Substitutions in a nanobody against a YCII-related protein

A phenylalanine flanked by isoleucine and proline marks the strand at this site on the target, a YCII-related domain-containing protein from Helotiales. Nearby helices and loops complete the surface. All structures and effects on binding described here are computer predictions, not laboratory measurements.

Target sequence: MAEQDASPLRKFESSKMQLEWIVLVEDFPGKELERLDVRHKHVEHVEPRLDPETGVYKMGGIFLHEAPKEGEAMKIRDVASVIKANSAEEALEEVKLDPYYTHGIWDPSTIKIFPFICAVRNPGGYHVRKP

Starting nanobody: QVQLVESGGGSVQAGGSLRLSCAASGYTSSIFVMAWFRQAPGKGDERVAVIDTDTGITNYADSVKGRFTISQDNAKNTVYLQMNSLKPEDTALYYCASVSVGGTGPVTPNWGQGTQVTVSS

A model of the two together, with the target as the first chain:
Amino acid sequence: MAEQDASPLRKFESSKMQLEWIVLVEDFPGKELERLDVRHKHVEHVEPRLDPETGVYKMGGIFLHEAPKEGEAMKIRDVASVIKANSAEEALEEVKLDPYYTHGIWDPSTIKIFPFICAVRNPGGYHVRKP
Amino acid sequence: QVQLVESGGGSVQAGGSLRLSCAASGYTSSIFVMAWFRQAPGKGDERVAVIDTDTGITNYADSVKGRFTISQDNAKNTVYLQMNSLKPEDTALYYCASVSVGGTGPVTPNWGQGTQVTVSS
Repeated sequence: MAEQDASPLRKFESSKMQLEWIVLVEDFPGKELERLDVRHKHVEHVEPRLDPETGVYKMGGIFLHEAPKEGEAMKIRDVASVIKANSAEEALEEVKLDPYYTHGIWDPSTIKIFPFICAVRNPGGYHVRKP
Repeated sequence: QVQLVESGGGSVQAGGSLRLSCAASGYTSSIFVMAWFRQAPGKGDERVAVIDTDTGITNYADSVKGRFTISQDNAKNTVYLQMNSLKPEDTALYYCASVSVGGTGPVTPNWGQGTQVTVSS
């Protein structure tokens, strides 16, 4: 029956789910050393944004060109994050506050932002922010 | 949706100059970056120059630094690529891209059709 087949995700209900945005961005070519110089500012910026209750960063990671091999350097393609925000504009403003953006590490012409509803999120383990 | 139209391509001898234009139309008040890319025959795309249209901050590929300059007009709906000291290696289809942020939809790059630049030795 059609009404009984309706997915619970067909209708947005803010009491049951939250709007998030997947953000992808690449570095400018040749910024590896400058990225290392800026890293401490980036970490300080992101740390308070990881708070489970108040932080807007719900996931952070990297895309790779290929699956990594043990002991070898990862071939990083993109930085990826999931940001809680009410609009793409709000998500973009978080990106623009990041020291990697303000110091010219991230190439803004590569930014992609997609609306996202997380259906499953397991509690963090290895990758959850340390107390 | 933003539409991008490139112009100013053509043929020039090595050492010459060309100025490319990229005109944005449609709802352009949400554009925050514009960029020039190029694709040479048989090669992948190369990001040539980028401008943050709000701040004016620019970035260039190493292959063109000191020879190419990206700029924008006062209305910030047209960007230019001034190409000096052209080399045969600069022969490519040059196209622009923009990134804009809008209400409810995804943010992804928007692409122009391109303008051909041919540099003869």

Numbering is sequential along each chain, without an antibody numbering scheme. Substitutions are always in the nanobody, and each mutant is built on and compared with the template, the best design so far.

1. What does Pro109Leu do in CDR3, where the proline rests against target Lys112? Result: It is predicted to weaken binding. Leucine finds no steady partner. Nanobody Gly103 gains a hydrogen bond to target Glu89, but nanobody Val107 loses its backbone bond to target Ile113, and other contacts with target Ile111 and Phe114 lapse. Proline's rigid ring probably holds the loop against the strand.

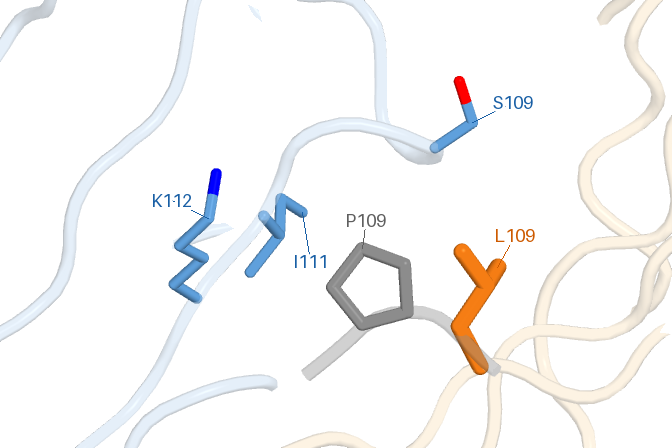
Pro109Leu beside target Ser109, Ile111 and Lys112, with the old side chain gray, the new one orange and target residues blue. Each close-up shows one of several predicted models, with close polar atoms joined by dashes; the text goes by what most predictions agree on, which may be fewer bonds.

2. How does Ala35Pro + Val50Leu fare, given that CDR1 Ala35 grazes target Ser109 and CDR2 Val50 meets target Phe28, Pro108 and Ser109? Result: The pair is predicted to diminish binding. The new proline contacts Ser109, but leucine keeps only Phe28. Valine's shape may fit better, or proline may distort the nanobody backbone.

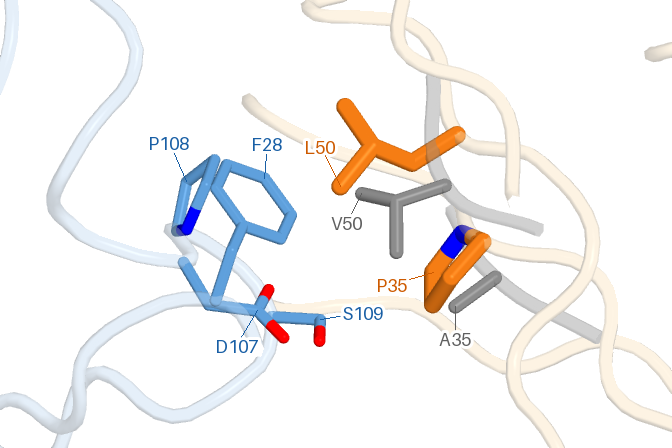
Ala35Pro + Val50Leu near target Phe28, Pro108 and Ser109.

3. What follows from Pro106Ala + Pro109Asp, replacing CDR3 prolines that touch target Phe114 and Pro115, and target Lys112, respectively? Result: Binding is predicted to weaken sharply. No reliable arrangement of the complex emerges. Losing both rings may loosen the loop more than any attraction between aspartate and lysine can offset.

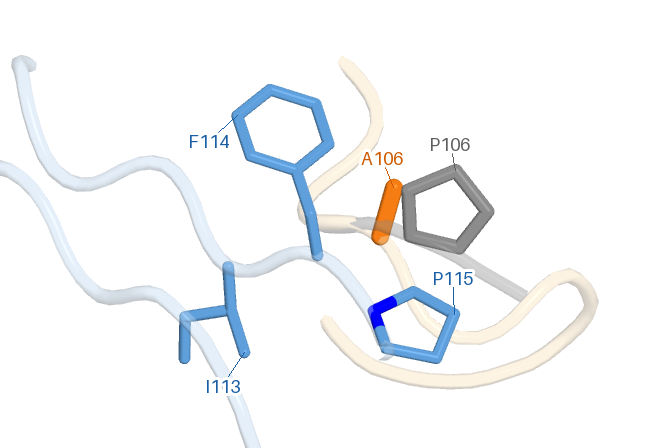
Pro106Ala near target Ile113, Phe114 and Pro115.

4. What about Val33Arg + Pro106Met, where CDR1 Val33 lies against target Pro108 and Ser109, and CDR3 Pro106 against target Phe114 and Pro115? Result: This mutant is predicted to diminish binding greatly. Its position on the target is uncertain. Arginine may be too large for the space, and methionine lacks proline's rigidity; either could be responsible.

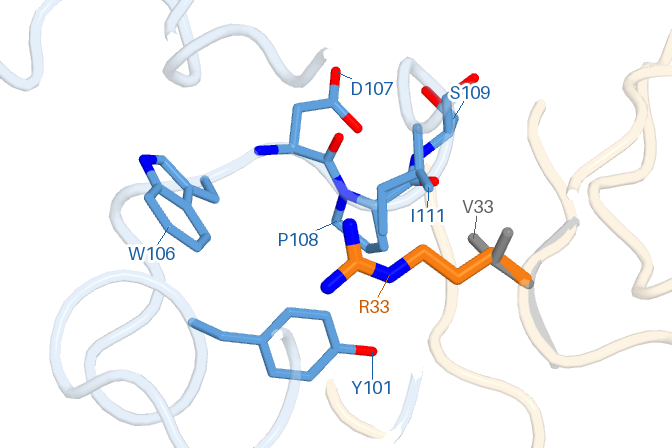
Val33Arg, laid onto the template's pose, near target Tyr101, Pro108 and Ser109.

5. What is the effect of Thr108Ile, at a CDR3 position touching target Lys112 and Phe114? Result: The substitution is predicted to boost binding, and it enters the template. Isoleucine keeps both partners, while nanobody Phe37 reaches target Ser109 and nanobody Asp52 forms a salt bridge with target Lys96. Still branched but now nonpolar, the side chain probably better suits the aromatic ring and the lysine's hydrocarbon stem.

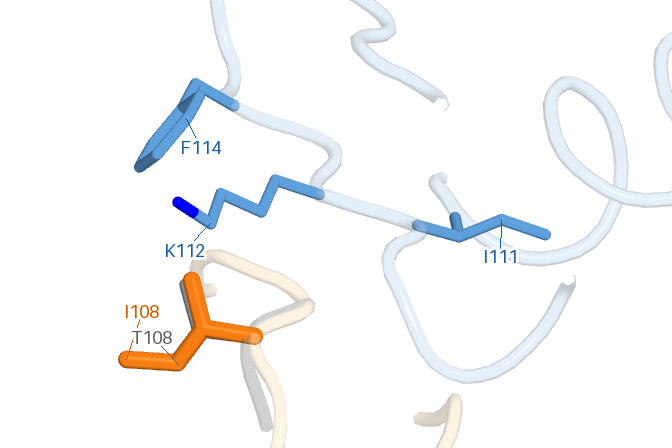
Thr108Ile beside target Lys112 and Phe114.

6. How does Val107Met affect a CDR3 residue that both touches target Ile113 and shares a backbone hydrogen bond with it? Result: It is predicted to weaken binding substantially. Methionine preserves those interactions and extends to target Leu92, but nanobody Val101 loses target Ala88. The longer side chain may crowd the neighboring helix, although these modest changes do not fully explain so large a drop.

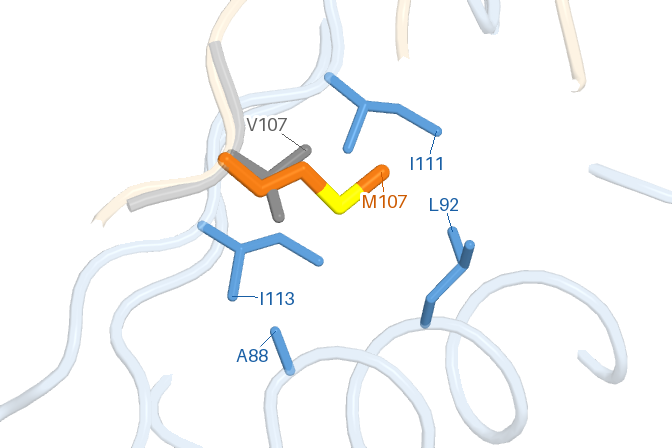
Val107Met among target Ala88, Leu92 and Ile113.

7. What happens with Gly105Phe + Pro106Arg in CDR3, where the glycine brushes target Trp21 and Pro115 and the proline contacts target Phe114? Result: Together they are predicted to diminish binding severely. The nanobody cannot be placed with confidence. Glycine and proline have unusual backbone preferences, so two bulky replacements plausibly reshape the loop.

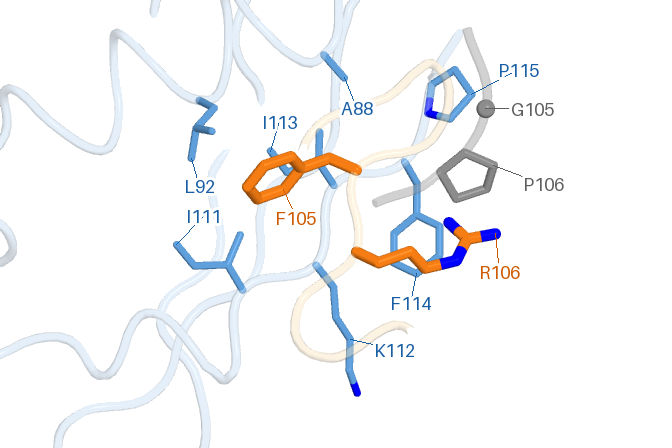
Gly105Phe + Pro106Arg, laid onto the template's pose, near target Ile113, Phe114 and Pro115.

8. What does Pro106Asp do by itself to the CDR3 position facing target Phe114? Result: Binding is predicted to weaken drastically. No dependable pose is found, and here a single substitution is responsible. Charge is a poor match for a phenyl ring, but since every replacement of this proline, charged or not, comes with a similar loss, the missing ring is the likelier common cause.

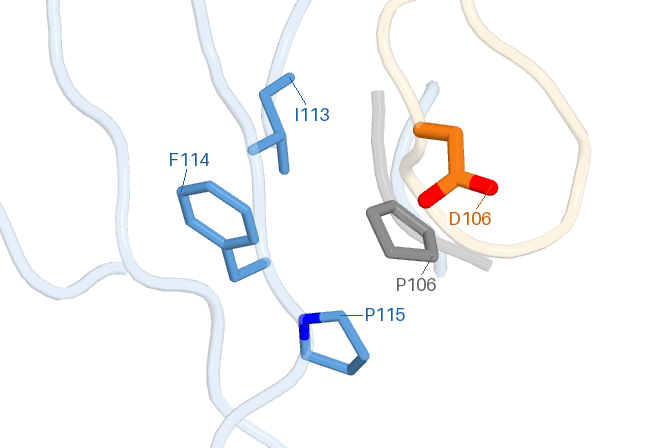
Pro106Asp near target Ile113, Phe114 and Pro115.

9. How does Asp52Trp + Val107Met perform, when CDR2 Asp52 bonds with target Lys96 and Tyr101, and CDR3 Val107 with the backbone of target Ile113? Result: The combination is predicted to diminish binding greatly. The complex has no trustworthy pose. Val107Met alone is already costly but remains docked, so tryptophan, bulky and unable to form the salt bridge, probably adds to the damage.

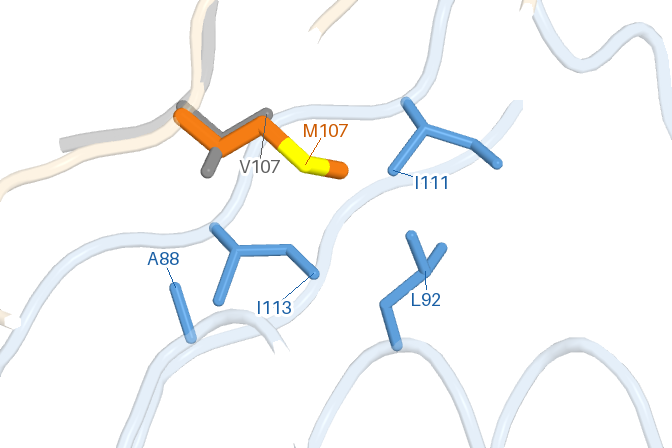
Val107Met near target Ala88, Leu92 and Ile113.

10. What comes of Ala35Leu + Gly105Ser, given that CDR1 Ala35 only skims target Ser109, and CDR3 Gly105 target Trp21 and Pro115? Result: These are predicted to weaken binding markedly. Leucine presses on Ser109, while the new serine grazes Trp21 and target Ala88. Nanobody Gly103 gains a backbone bond to Ala88, and framework Arg47 bonds to Ser109 but loses target Glu26 and Thr110. Added bulk at either small residue may shift the fit.

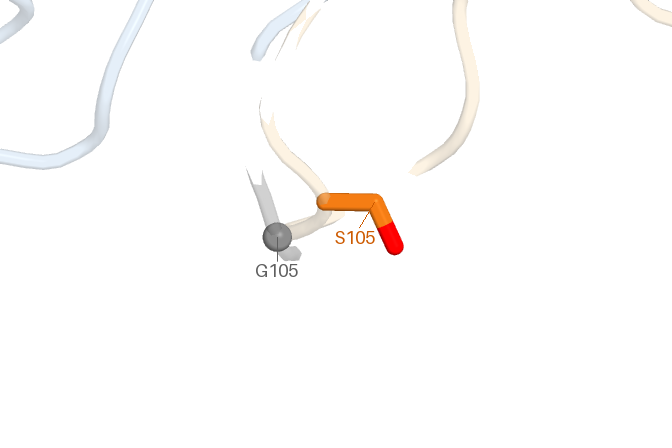
Gly105Ser, with no target residue close enough to be drawn.

11. What does Val107Ile + Ile108Glu do in CDR3, where the valine meets target Ile113 and the isoleucine target Lys112 and Phe114? Result: The mutant is predicted to diminish binding. The new isoleucine keeps the backbone bond and also reaches target Ala88 and Leu92. Glutamate retains Phe114 but loses Lys112, despite their opposite charges. Nanobody Asp52 and Asp54 lose their salt bridges to target Lys96, and Asp52 its bond to target Tyr101, suggesting that the nanobody shifts.

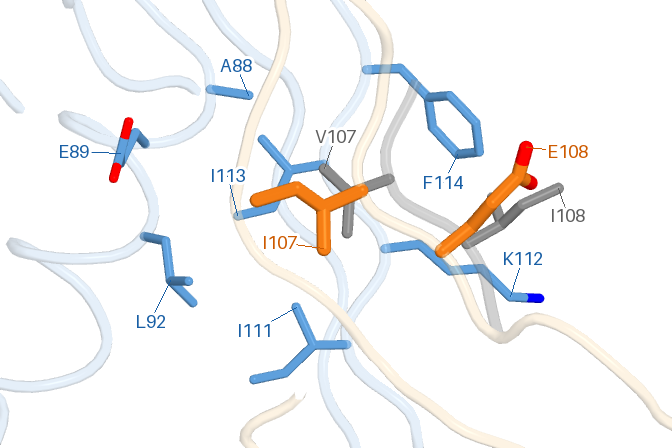
Val107Ile + Ile108Glu near target Ala88, Leu92, Lys112, Ile113 and Phe114.

12. What is the effect of Ile57Ala + Val99Asn, where CDR2 Ile57 has no lasting target contact and CDR3 Val99 leans on target Ser109? Result: The pair is predicted to strengthen binding, and both substitutions join the template. Alanine likewise has no steady partner, while asparagine hydrogen-bonds to the backbone of target Pro108 and Ile111. Nanobody Phe32 trades Ile111 for target Lys96. Satisfying backbone polar groups, which valine's side chain cannot do, is the likely gain, though neither substitution is tried alone.

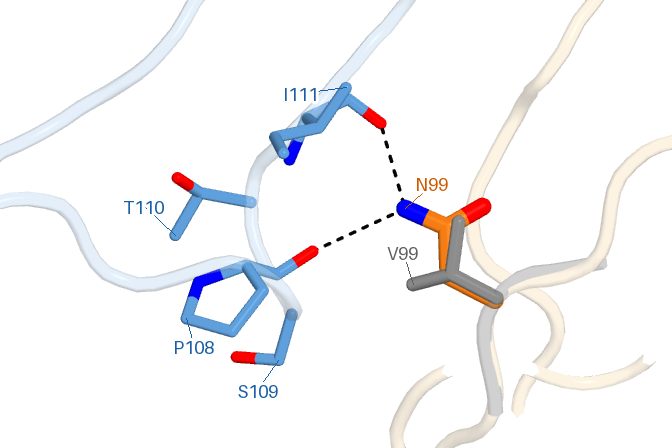
Val99Asn beside target Pro108, Ser109, Thr110 and Ile111.

13. How does Val33Asp + Asp54Arg fare, with CDR1 Val33 against target Pro108 and Ser109, and CDR2 Asp54 salt-bridged to target Lys96? Result: Binding is predicted to weaken steeply. No convincing complex emerges. Arginine would face a like charge on the lysine, and aspartate could be buried against proline, so both are plausible causes.

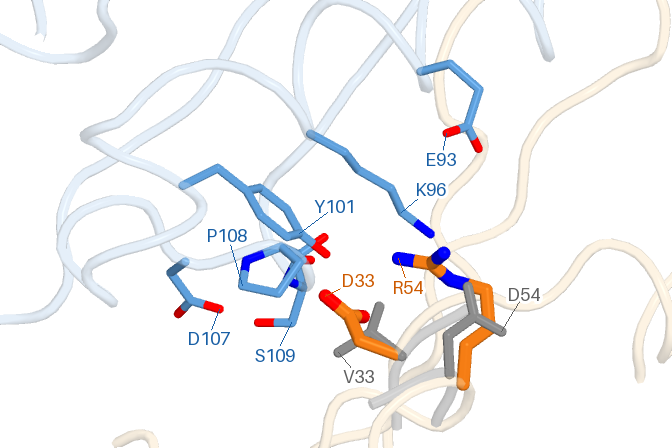
Val33Asp + Asp54Arg, laid onto the template's pose, near target Lys96, Pro108 and Ser109.

14. What follows from Asn99Leu + Ile108Thr in CDR3, where the asparagine bonds to the backbone of target Pro108 and Ile111, and the isoleucine touches target Phe114? Result: They are predicted to diminish binding. Leucine contacts target Ser109 without those hydrogen bonds, and threonine stays on Phe114. The lost bonds probably matter, but the return to threonine, the less favored residue in mutant 5, could also explain the decline.

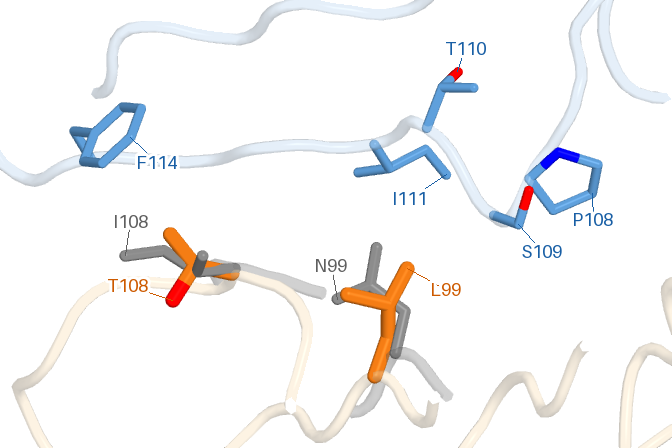
Asn99Leu + Ile108Thr near target Pro108, Ser109, Ile111 and Phe114.

15. What does Val33Ala + Thr104Asn do, given that CDR1 Val33 touches target Pro108 and Ser109, while CDR3 Thr104 has no steady partner? Result: This mutant is predicted to boost binding and becomes the template. Alanine keeps only Pro108, and asparagine lightly brushes target Trp21 and Pro115. Nanobody Phe32 regains target Ile111, and nanobody Val50 contacts Pro108. The smaller residue may let its neighbors settle closer, but the two substitutions' contributions cannot be separated.

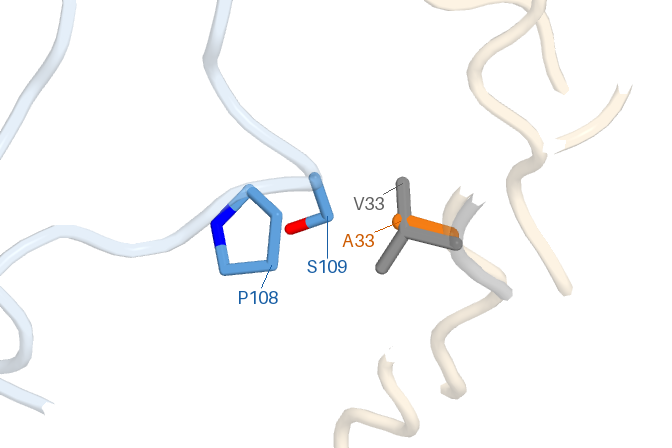
Val33Ala beside target Pro108 and Ser109.

The best design overall carries Val33Ala + Ile57Ala + Val99Asn + Thr104Asn + Thr108Ile. It is predicted to bind far more strongly than the starting nanobody, with a confidently modelled interface.

Final nanobody: QVQLVESGGGSVQAGGSLRLSCAASGYTSSIFAMAWFRQAPGKGDERVAVIDTDTGATNYADSVKGRFTISQDNAKNTVYLQMNSLKPEDTALYYCASNSVGGNGPVIPNWGQGTQVTVSS

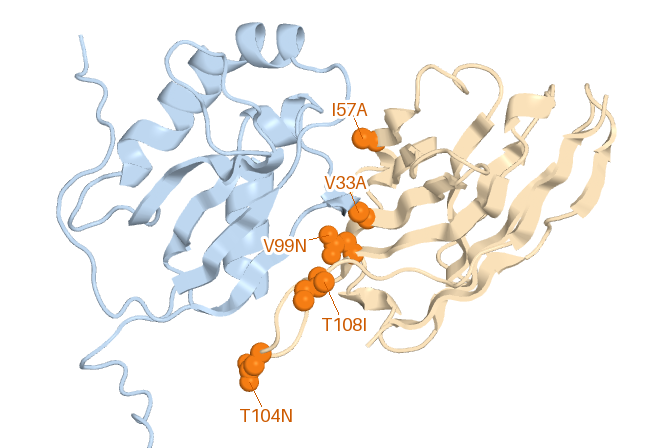
The final complex, with the target pale blue, the nanobody pale orange and side chains that differ from the start as orange spheres.

What does this target want from a binder? Along target Lys112 to Phe114, the predictions favor a stiff, nonpolar CDR3: Pro106 and Ile108 against the phenylalanine, a compact Val107 bonded to the backbone of target Ile113, and Pro109 against the lysine. Around target Pro108, they favor a small uncharged residue at nanobody position 33, valine at 50, and asparagine at 99 to bond with the target backbone.

Nanobody Phe32 and Val101 provide nonpolar cover for target Leu92. Polar partners complete the modelled interface: nanobody Asp52 with target Tyr101, nanobody Asp54 with target Lys96, and nanobody Arg47 with target Asp107.

The predictions argue against replacing either of these CDR3 prolines or lengthening nanobody Val107. Less certainly, because these substitutions come in pairs, they disfavor enlarging nanobody Ala35 or Gly105, placing charge at nanobody positions 33 or 108, and removing the CDR2 aspartates that face target Lys96 and Tyr101.